# Reading the interface of a minibinder against a thioredoxin-like protein

The starting design is a 64-residue minibinder that rests two helices and their connecting loop against its target, a bacterial thioredoxin-like fold domain-containing protein.

Target sequence: MLKQITLAASMVLAGAQMALAEMQLVMVEQPGCAYCAAWNDEIAPAYPNTAEGRFAPLVRADLHIGPPKGVEYARRVNFTPTFILIDNGAEVARIEGYPGEDFFWPIFAKLLQDHSGFEPVGN

Starting design: SELARRFLRRFLDMLSQNPSDDPDYADEAESSMRQRLDFLKEQGVSDGELEELYRVFQDFIASR

Predicted starting complex, target first:
Amino acid sequence: MLKQITLAASMVLAGAQMALAEMQLVMVEQPGCAYCAAWNDEIAPAYPNTAEGRFAPLVRADLHIGPPKGVEYARRVNFTPTFILIDNGAEVARIEGYPGEDFFWPIFAKLLQDHSGFEPVGN
Amino acid sequence: SELARRFLRRFLDMLSQNPSDDPDYADEAESSMRQRLDFLKEQGVSDGELEELYRVFQDFIASR
Repeated sequence: MLKQITLAASMVLAGAQMALAEMQLVMVEQPGCAYCAAWNDEIAPAYPNTAEGRFAPLVRADLHIGPPKGVEYARRVNFTPTFILIDNGAEVARIEGYPGEDFFWPIFAKLLQDHSGFEPVGN
Repeated sequence: SELARRFLRRFLDMLSQNPSDDPDYADEAESSMRQRLDFLKEQGVSDGELEELYRVFQDFIASR
């Protein structure tokens, strides 16, 4: 009985951590997409090690296959890359196209702040 | 400004590389263009330049 209660408490802690990671960034891409390749070269290597990337882990999707399981887009995706901000499996915002490294980060950080409890780098 | 023109050029380039027969395509391109103009306005781009950038976008859409 006591050991089972300890295991249940551990699962509750894991559930609390999942609440902080309920956001996802879905990158919709396709073969031959030059701006997808640019994002993969310029942003993707650092993304998981950023505050933004830890807050909204990257999930990749293929344009022609459709949304990942458990994810619902608010409307059809017509452009690649398209970056879809997902909260609890539902789209809350998107960035259509990769505007370059200089513009991607400030646009994405604002999107996170507008649609979540994300706090920017610093205090 | 050169940064604003480069920003638009990348967007139009993306539209060229993503042809679609979706009847909502033009409305979605319009919405995405508005997001870009709003961002540029926040960066201090003048209303006159924003209007010029929008006209370039409209000419591009009309020429497709």

On the binder's first helix, L3 and F7 meet target F103, while M14 and L15 meet target F79. The loop hydrogen-bonds to target N78 and T80. The second helix runs past target R75 and E96 to a helical surface bearing target F103, I107 and K110.

All structures and binding effects here are computed, not measured. Each candidate is made from the running best, initially the starting design, and compared with it. Residues belong to the binder unless marked as the target's.

## N18I + Y25L

For N18I + Y25L, which way does binding move, if at all?

Prediction: Downward, binding deteriorates.

Loop residue N18 hydrogen-bonds to target T80, and Y25 on the second helix lies against target N78 and F79. Neither new side chain can hydrogen-bond, but the candidate cannot be placed reliably, so the cause stays open.

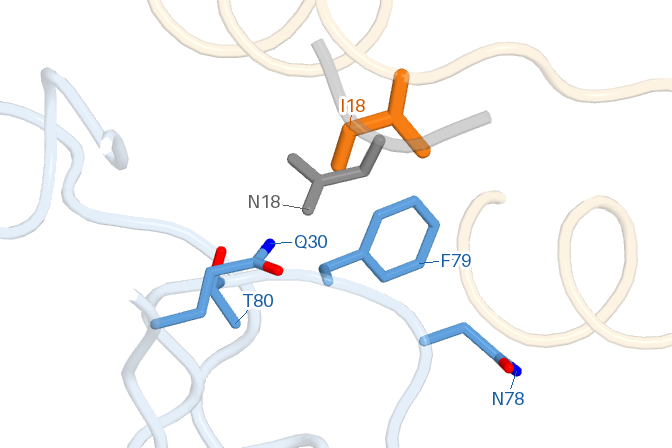
N18I beside target N78, F79 and T80, with the old side chain gray, the new one orange and target residues blue. Each close-up shows one of several predicted models, with close polar atoms joined by dashes; the text follows the consensus of the predictions, so the two can differ.

## F7L + E28D

Does F7L + E28D compromise recognition of the target?

Prediction: No, recognition improves greatly, and this becomes the running best.

L7 keeps target F103 but gives up target P99 and I107. On the second helix, D28 retains the salt bridge to target R75 and hydrogen bond to target N78, and now touches target F79. The smaller side chains may let the helices settle, since R10 gains a hydrogen bond to the target P99 backbone, and S32 to target E96.

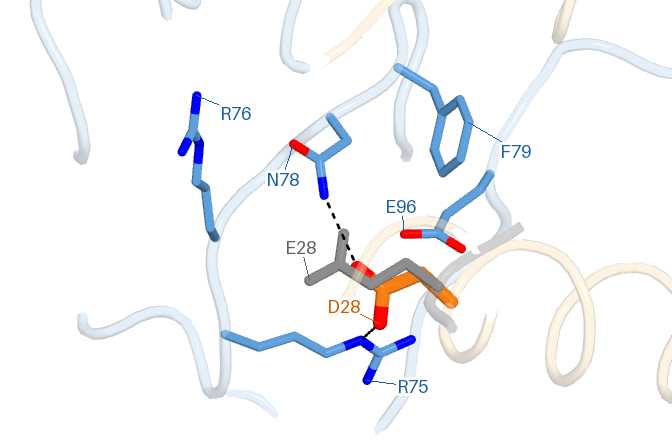
E28D beside target R75, N78, F79 and E96.

## R10S + D28S

Can you tell whether R10S + D28S damages the interface?

Prediction: Yes, binding likely suffers.

On the first helix, S10 loses arginine's bond to the target P99 backbone. S28 hydrogen-bonds to target R75 and N78 but has no charge for a salt bridge. Either loss could matter.

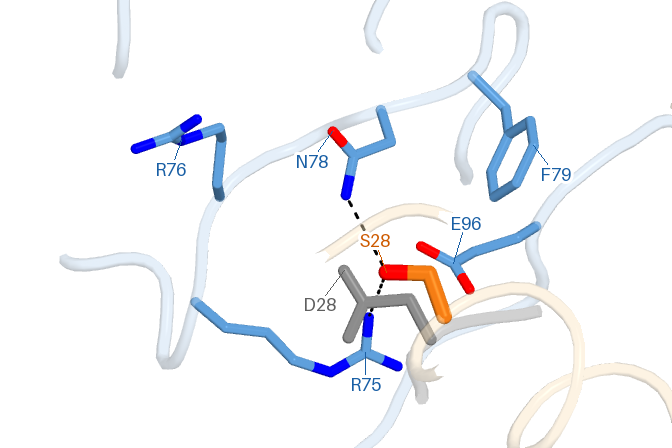
D28S beside target R75, N78 and F79.

## M14Y + S20Q

How would M14Y + S20Q change the interaction with the target?

Prediction: It would weaken it.

M14 touches target F79 and G97. Tyrosine extends this to target Y35, T80 and E96 and adds backbone hydrogen bonds. In the loop, however, both position 20 and D22 lose their bonds to target N78, which may outweigh those gains.

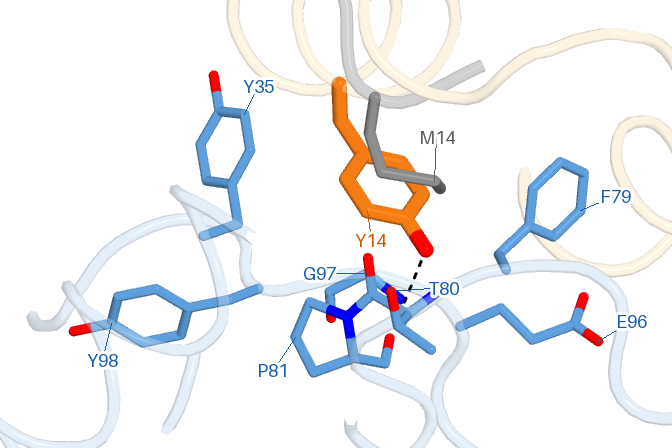
M14Y among target Y35, F79, T80 and G97.

## R10Y + D22T

In which direction, if any, does R10Y + D22T shift binding?

Prediction: Downward, binding worsens.

Y10 rests on target P99 and G100 without arginine's backbone bond. T22 still bonds to target N78 but leaves target R76, which pairs with D24. That new salt bridge apparently does not make up for the losses.

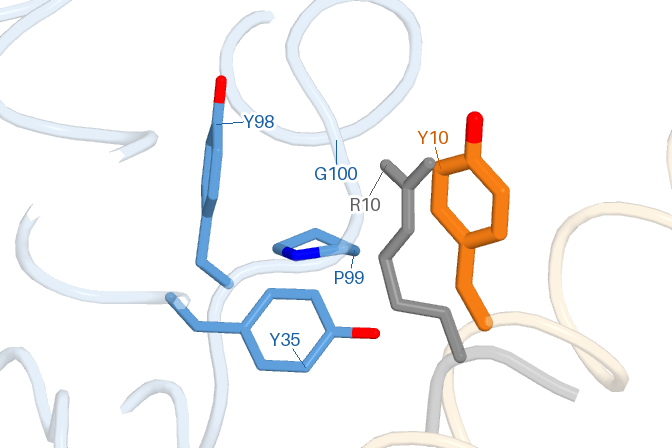
R10Y beside target P99 and G100.

## L3I + Q35A

Does L3I + Q35A compromise recognition?

Prediction: Yes, recognition is compromised.

I3 touches target F103 as leucine does. On the second helix, alanine cannot supply the hydrogen bond from Q35 to the target R94 backbone, a plausible cost, although the two replacements are not separated.

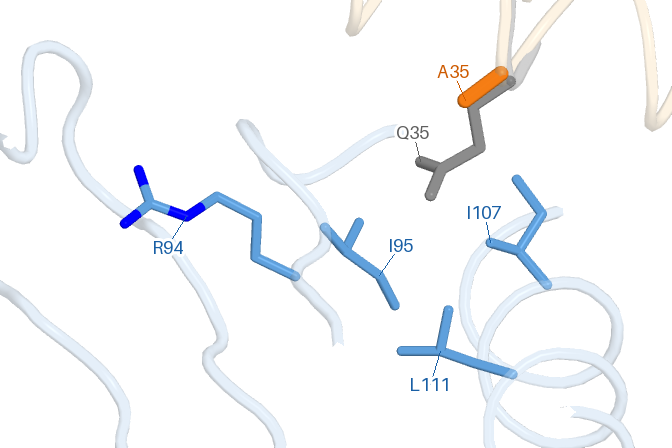
Q35A near target R94 and I95.

## A29I + Q35T

Would A29I + Q35T damage the interface?

Prediction: Yes, binding likely suffers badly.

On the second helix, I29 presses against target F79, which alanine only grazes. The short T35 loses the target R94 backbone, and R10 loses its bond to target P99. Added nonpolar contact seems a poor exchange for these bonds.

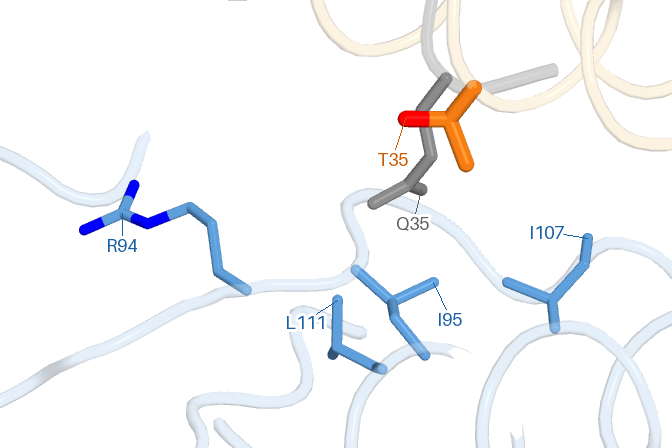
Q35T near target R94 and I107.

## L7W + N18E

What would L7W + N18E do to the interaction?

Prediction: It would weaken it greatly.

W7 spreads beyond target F103 to target P99 and I107, while R10 loses its backbone bond nearby, perhaps through crowding. E18 gives up asparagine's contact with target F79 and its bond to the target T80 backbone.

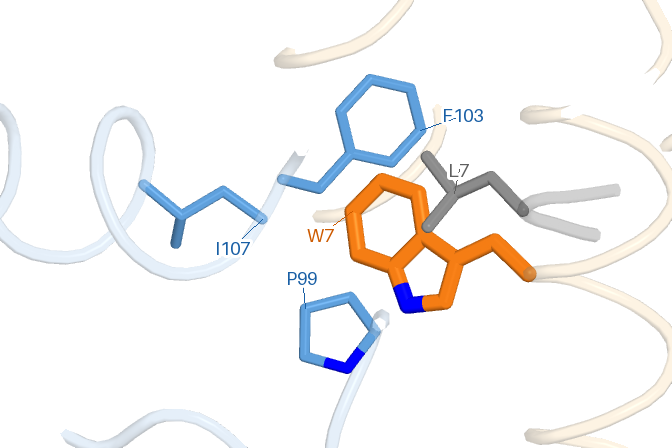
L7W beside target P99, F103 and I107.

## R10F + D28A

For R10F + D28A, what is the direction of any change in binding?

Prediction: Sharply downward.

F10 lies against target Y35 and P99, and A28 against target N78 and F79. Neither side chain can hydrogen-bond or pair with a charge, so the lost polar links to target P99, R75 and N78 probably contribute.

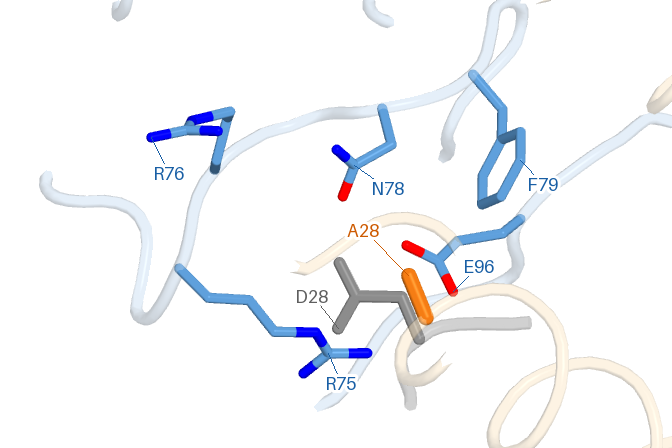
D28A beside target R75, N78 and F79.

## L15D + E42K

Is recognition compromised by L15D + E42K?

Prediction: Yes, severely.

In the running best, L15 touches target F79, and E42 on the second helix forms a salt bridge with target K110. The candidate has no trustworthy placement, but a charge against a hydrophobic ring and a lysine facing another lysine could both be costly.

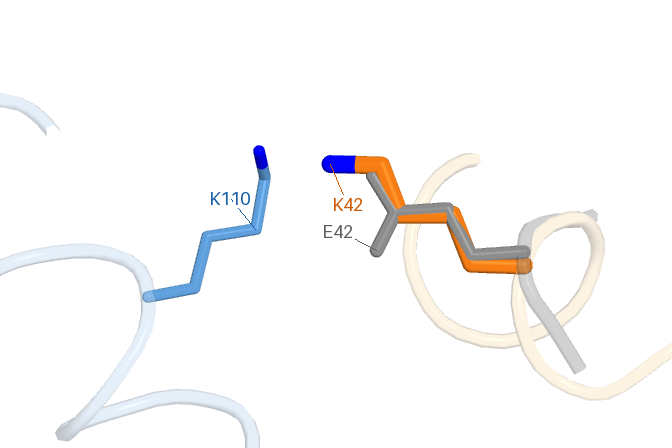
E42K near target K110, with the variant laid onto the earlier design's pose.

## L7V + M14Q

Can you tell whether L7V + M14Q harms the interface?

Prediction: No, binding likely holds about level, and the running best stays.

V7 keeps the contact with target F103. Q14 leaves target F79 but reaches target Y35 and bonds to the target Y98 backbone. Y25 and D28 also slip off target F79 while contacts form elsewhere, so gains and losses may cancel.

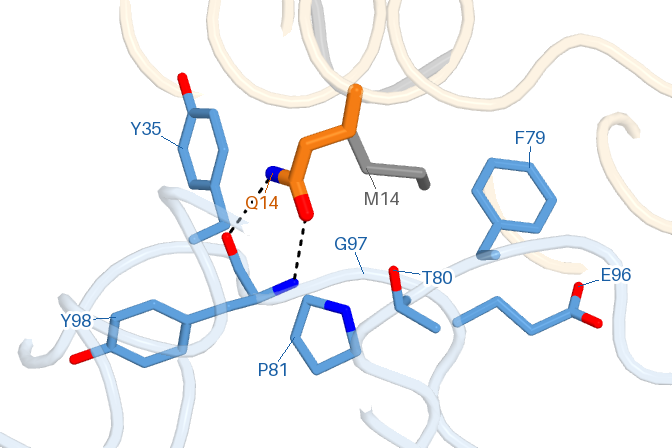
M14Q among target Y35, F79, G97 and Y98.

## R10Y + L15Y

How would R10Y + L15Y alter the interaction?

Prediction: It would weaken it greatly.

Y15 keeps target F79 and adds a hydrogen bond to target E96. Y10 touches target P99 but lacks the backbone bond. That loss may contribute, though the contacts do not explain so large a drop.

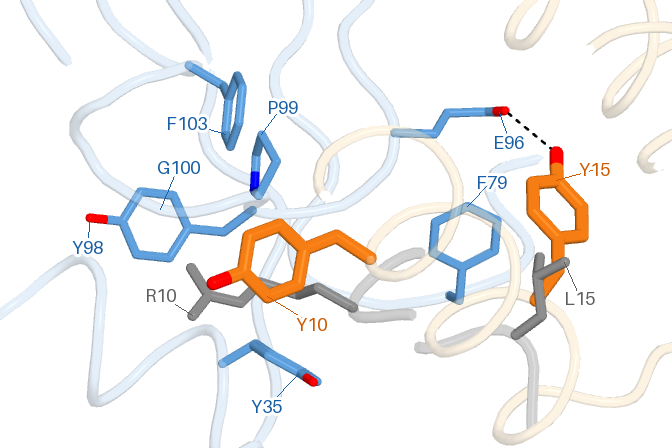
R10Y + L15Y beside target F79, E96 and P99.

## L7F + D28S

Which way, if either, does binding go with L7F + D28S?

Prediction: Downward, binding deteriorates.

F7 regains target P99 and I107. S28 trades the salt bridge with target R75 for a hydrogen bond, and S20 and D22 lose their bonds to target N78. The larger ring apparently cannot offset a thinner polar network.

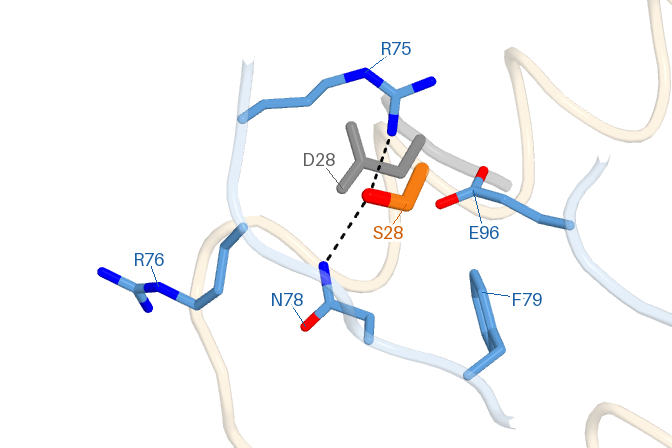
D28S near target R75, N78 and F79.

## N18L + D28G

Does N18L + D28G impair recognition of the target?

Prediction: Yes, it is severely impaired.

L18 keeps target F79 but cannot bond to target T80. Glycine removes the links from position 28 to target R75 and N78, and its flexibility may also loosen the helix.

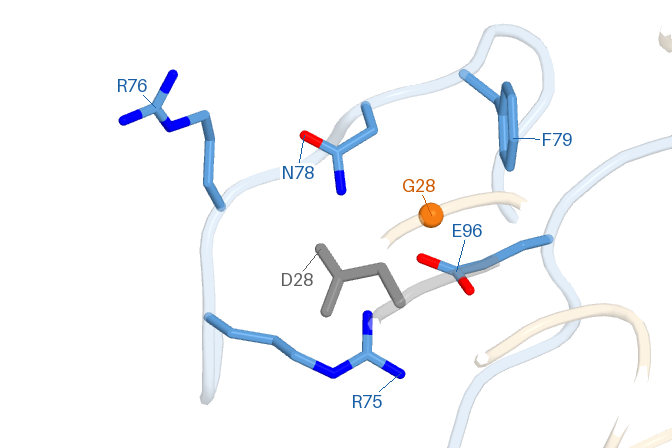
D28G beside target R75, N78, F79 and E96.

## L7F + R10M

Would you expect L7F + R10M to damage the interface?

Prediction: Yes, binding likely suffers heavily.

F7 again adds target P99 and I107, and M10 lies along target Y35 and P99. Methionine has much of arginine's reach but neither its charge nor its hydrogen-bond donors, suggesting that length alone is insufficient here.

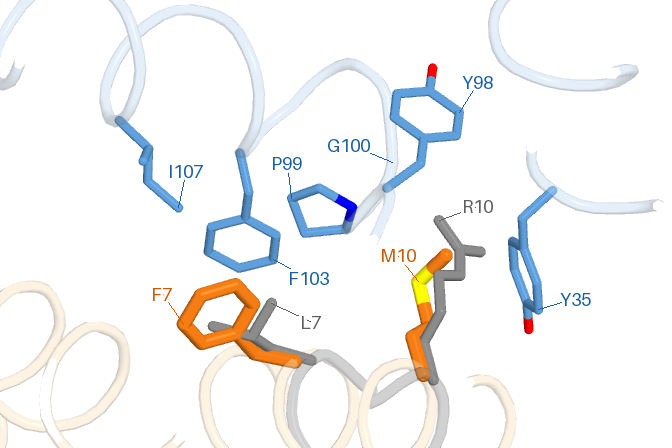
L7F + R10M beside target Y35, P99, F103 and I107.

## D22A + S31L

How would D22A + S31L change the interaction?

Prediction: It would strengthen it, making this the running best.

A22 largely withdraws from target R76 and N78, and nearby D24 takes over, forming a salt bridge with the former and a hydrogen bond with the latter. L31, like serine, only brushes target R75. Leucine may stabilize the second helix, but the contacts alone do not settle the cause.

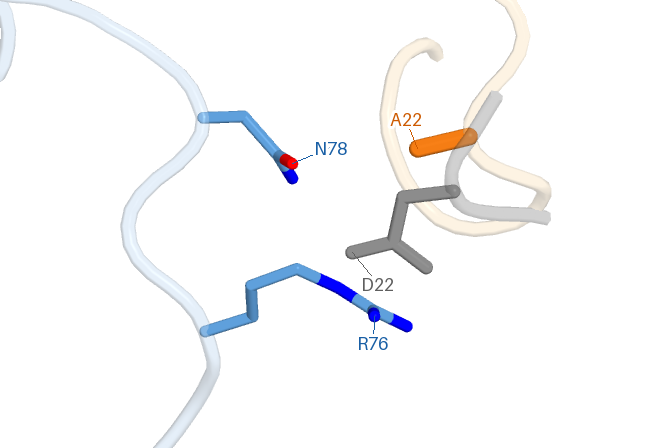
D22A beside target R76 and N78.

## M14H + D28S

For M14H + D28S, which way does binding move, if at all?

Prediction: Downward, binding worsens.

H14 exchanges target F79 for target Y35 and Y98, bonding to the latter's backbone. S28 again forfeits the salt bridge with target R75, a loss shared by every candidate with serine here and a plausible cause.

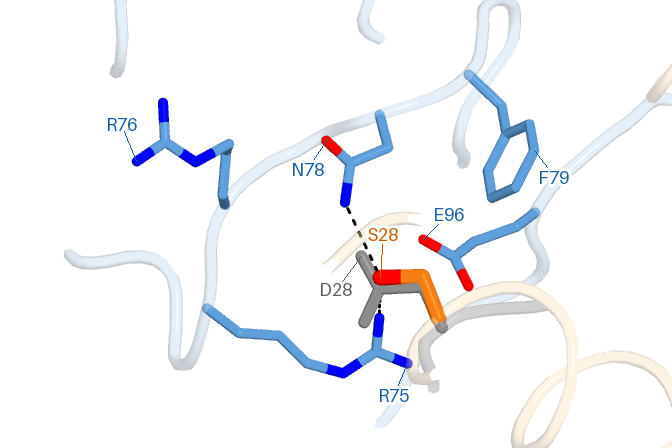
D28S with target R75, N78 and F79.

## M14F + E42D

Does M14F + E42D compromise recognition?

Prediction: No, recognition improves, and both replacements are carried forward.

F14 keeps target F79 and G97 and adds target Y35, T80 and E96, while the shorter D42 preserves the salt bridge with target K110. L7 also reaches target I107. The broader packing may outweigh N18's release of target F79 and T80, although neither replacement is tested alone.

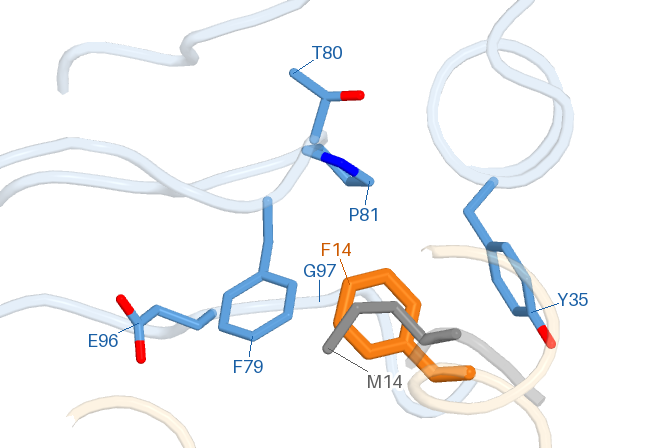
M14F among target Y35, F79, T80, E96 and G97.

## What this target wants from a binder

The overall best carries F7L + M14F + D22A + E28D + S31L + E42D. It is predicted to bind far better than the starting design, with a confidently modelled interface.

Final design: SELARRLLRRFLDFLSQNPSDAPDYADDAELSMRQRLDFLKDQGVSDGELEELYRVFQDFIASR

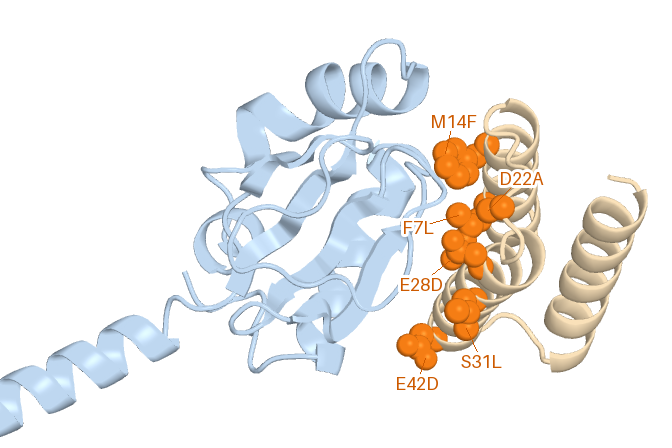
The final complex, with the target pale blue, the binder pale orange and side chains that differ from the start as orange spheres.

The predictions favor hydrophobic cover in two areas. L3, L7 and F39 gather around target F103, while F14, L15 and Y25 surround target F79. A modest aliphatic side chain appears to suit position 7, and phenylalanine suits position 14, although other rings there appear in candidates with weaker predicted binding.

Around these areas, the predictions favor specific polar partners: aspartate at 28 for target R75 and N78, and acids at 24 and 42 for target R76 and K110. R10, Q35 and R36 supply long hydrogen-bonding side chains that reach the target backbone at P99, R94 and E96. In the final design, R6 and R10 also pair with target D102.

Because replacements come in pairs, lessons about single positions remain inferences. With that caution, the predictions argue against replacing R10 or Q35, removing the charge at 28, placing a large ring at 7, or introducing an acid at 15 together with a positive charge at 42. They favor added packing when the main polar links survive it.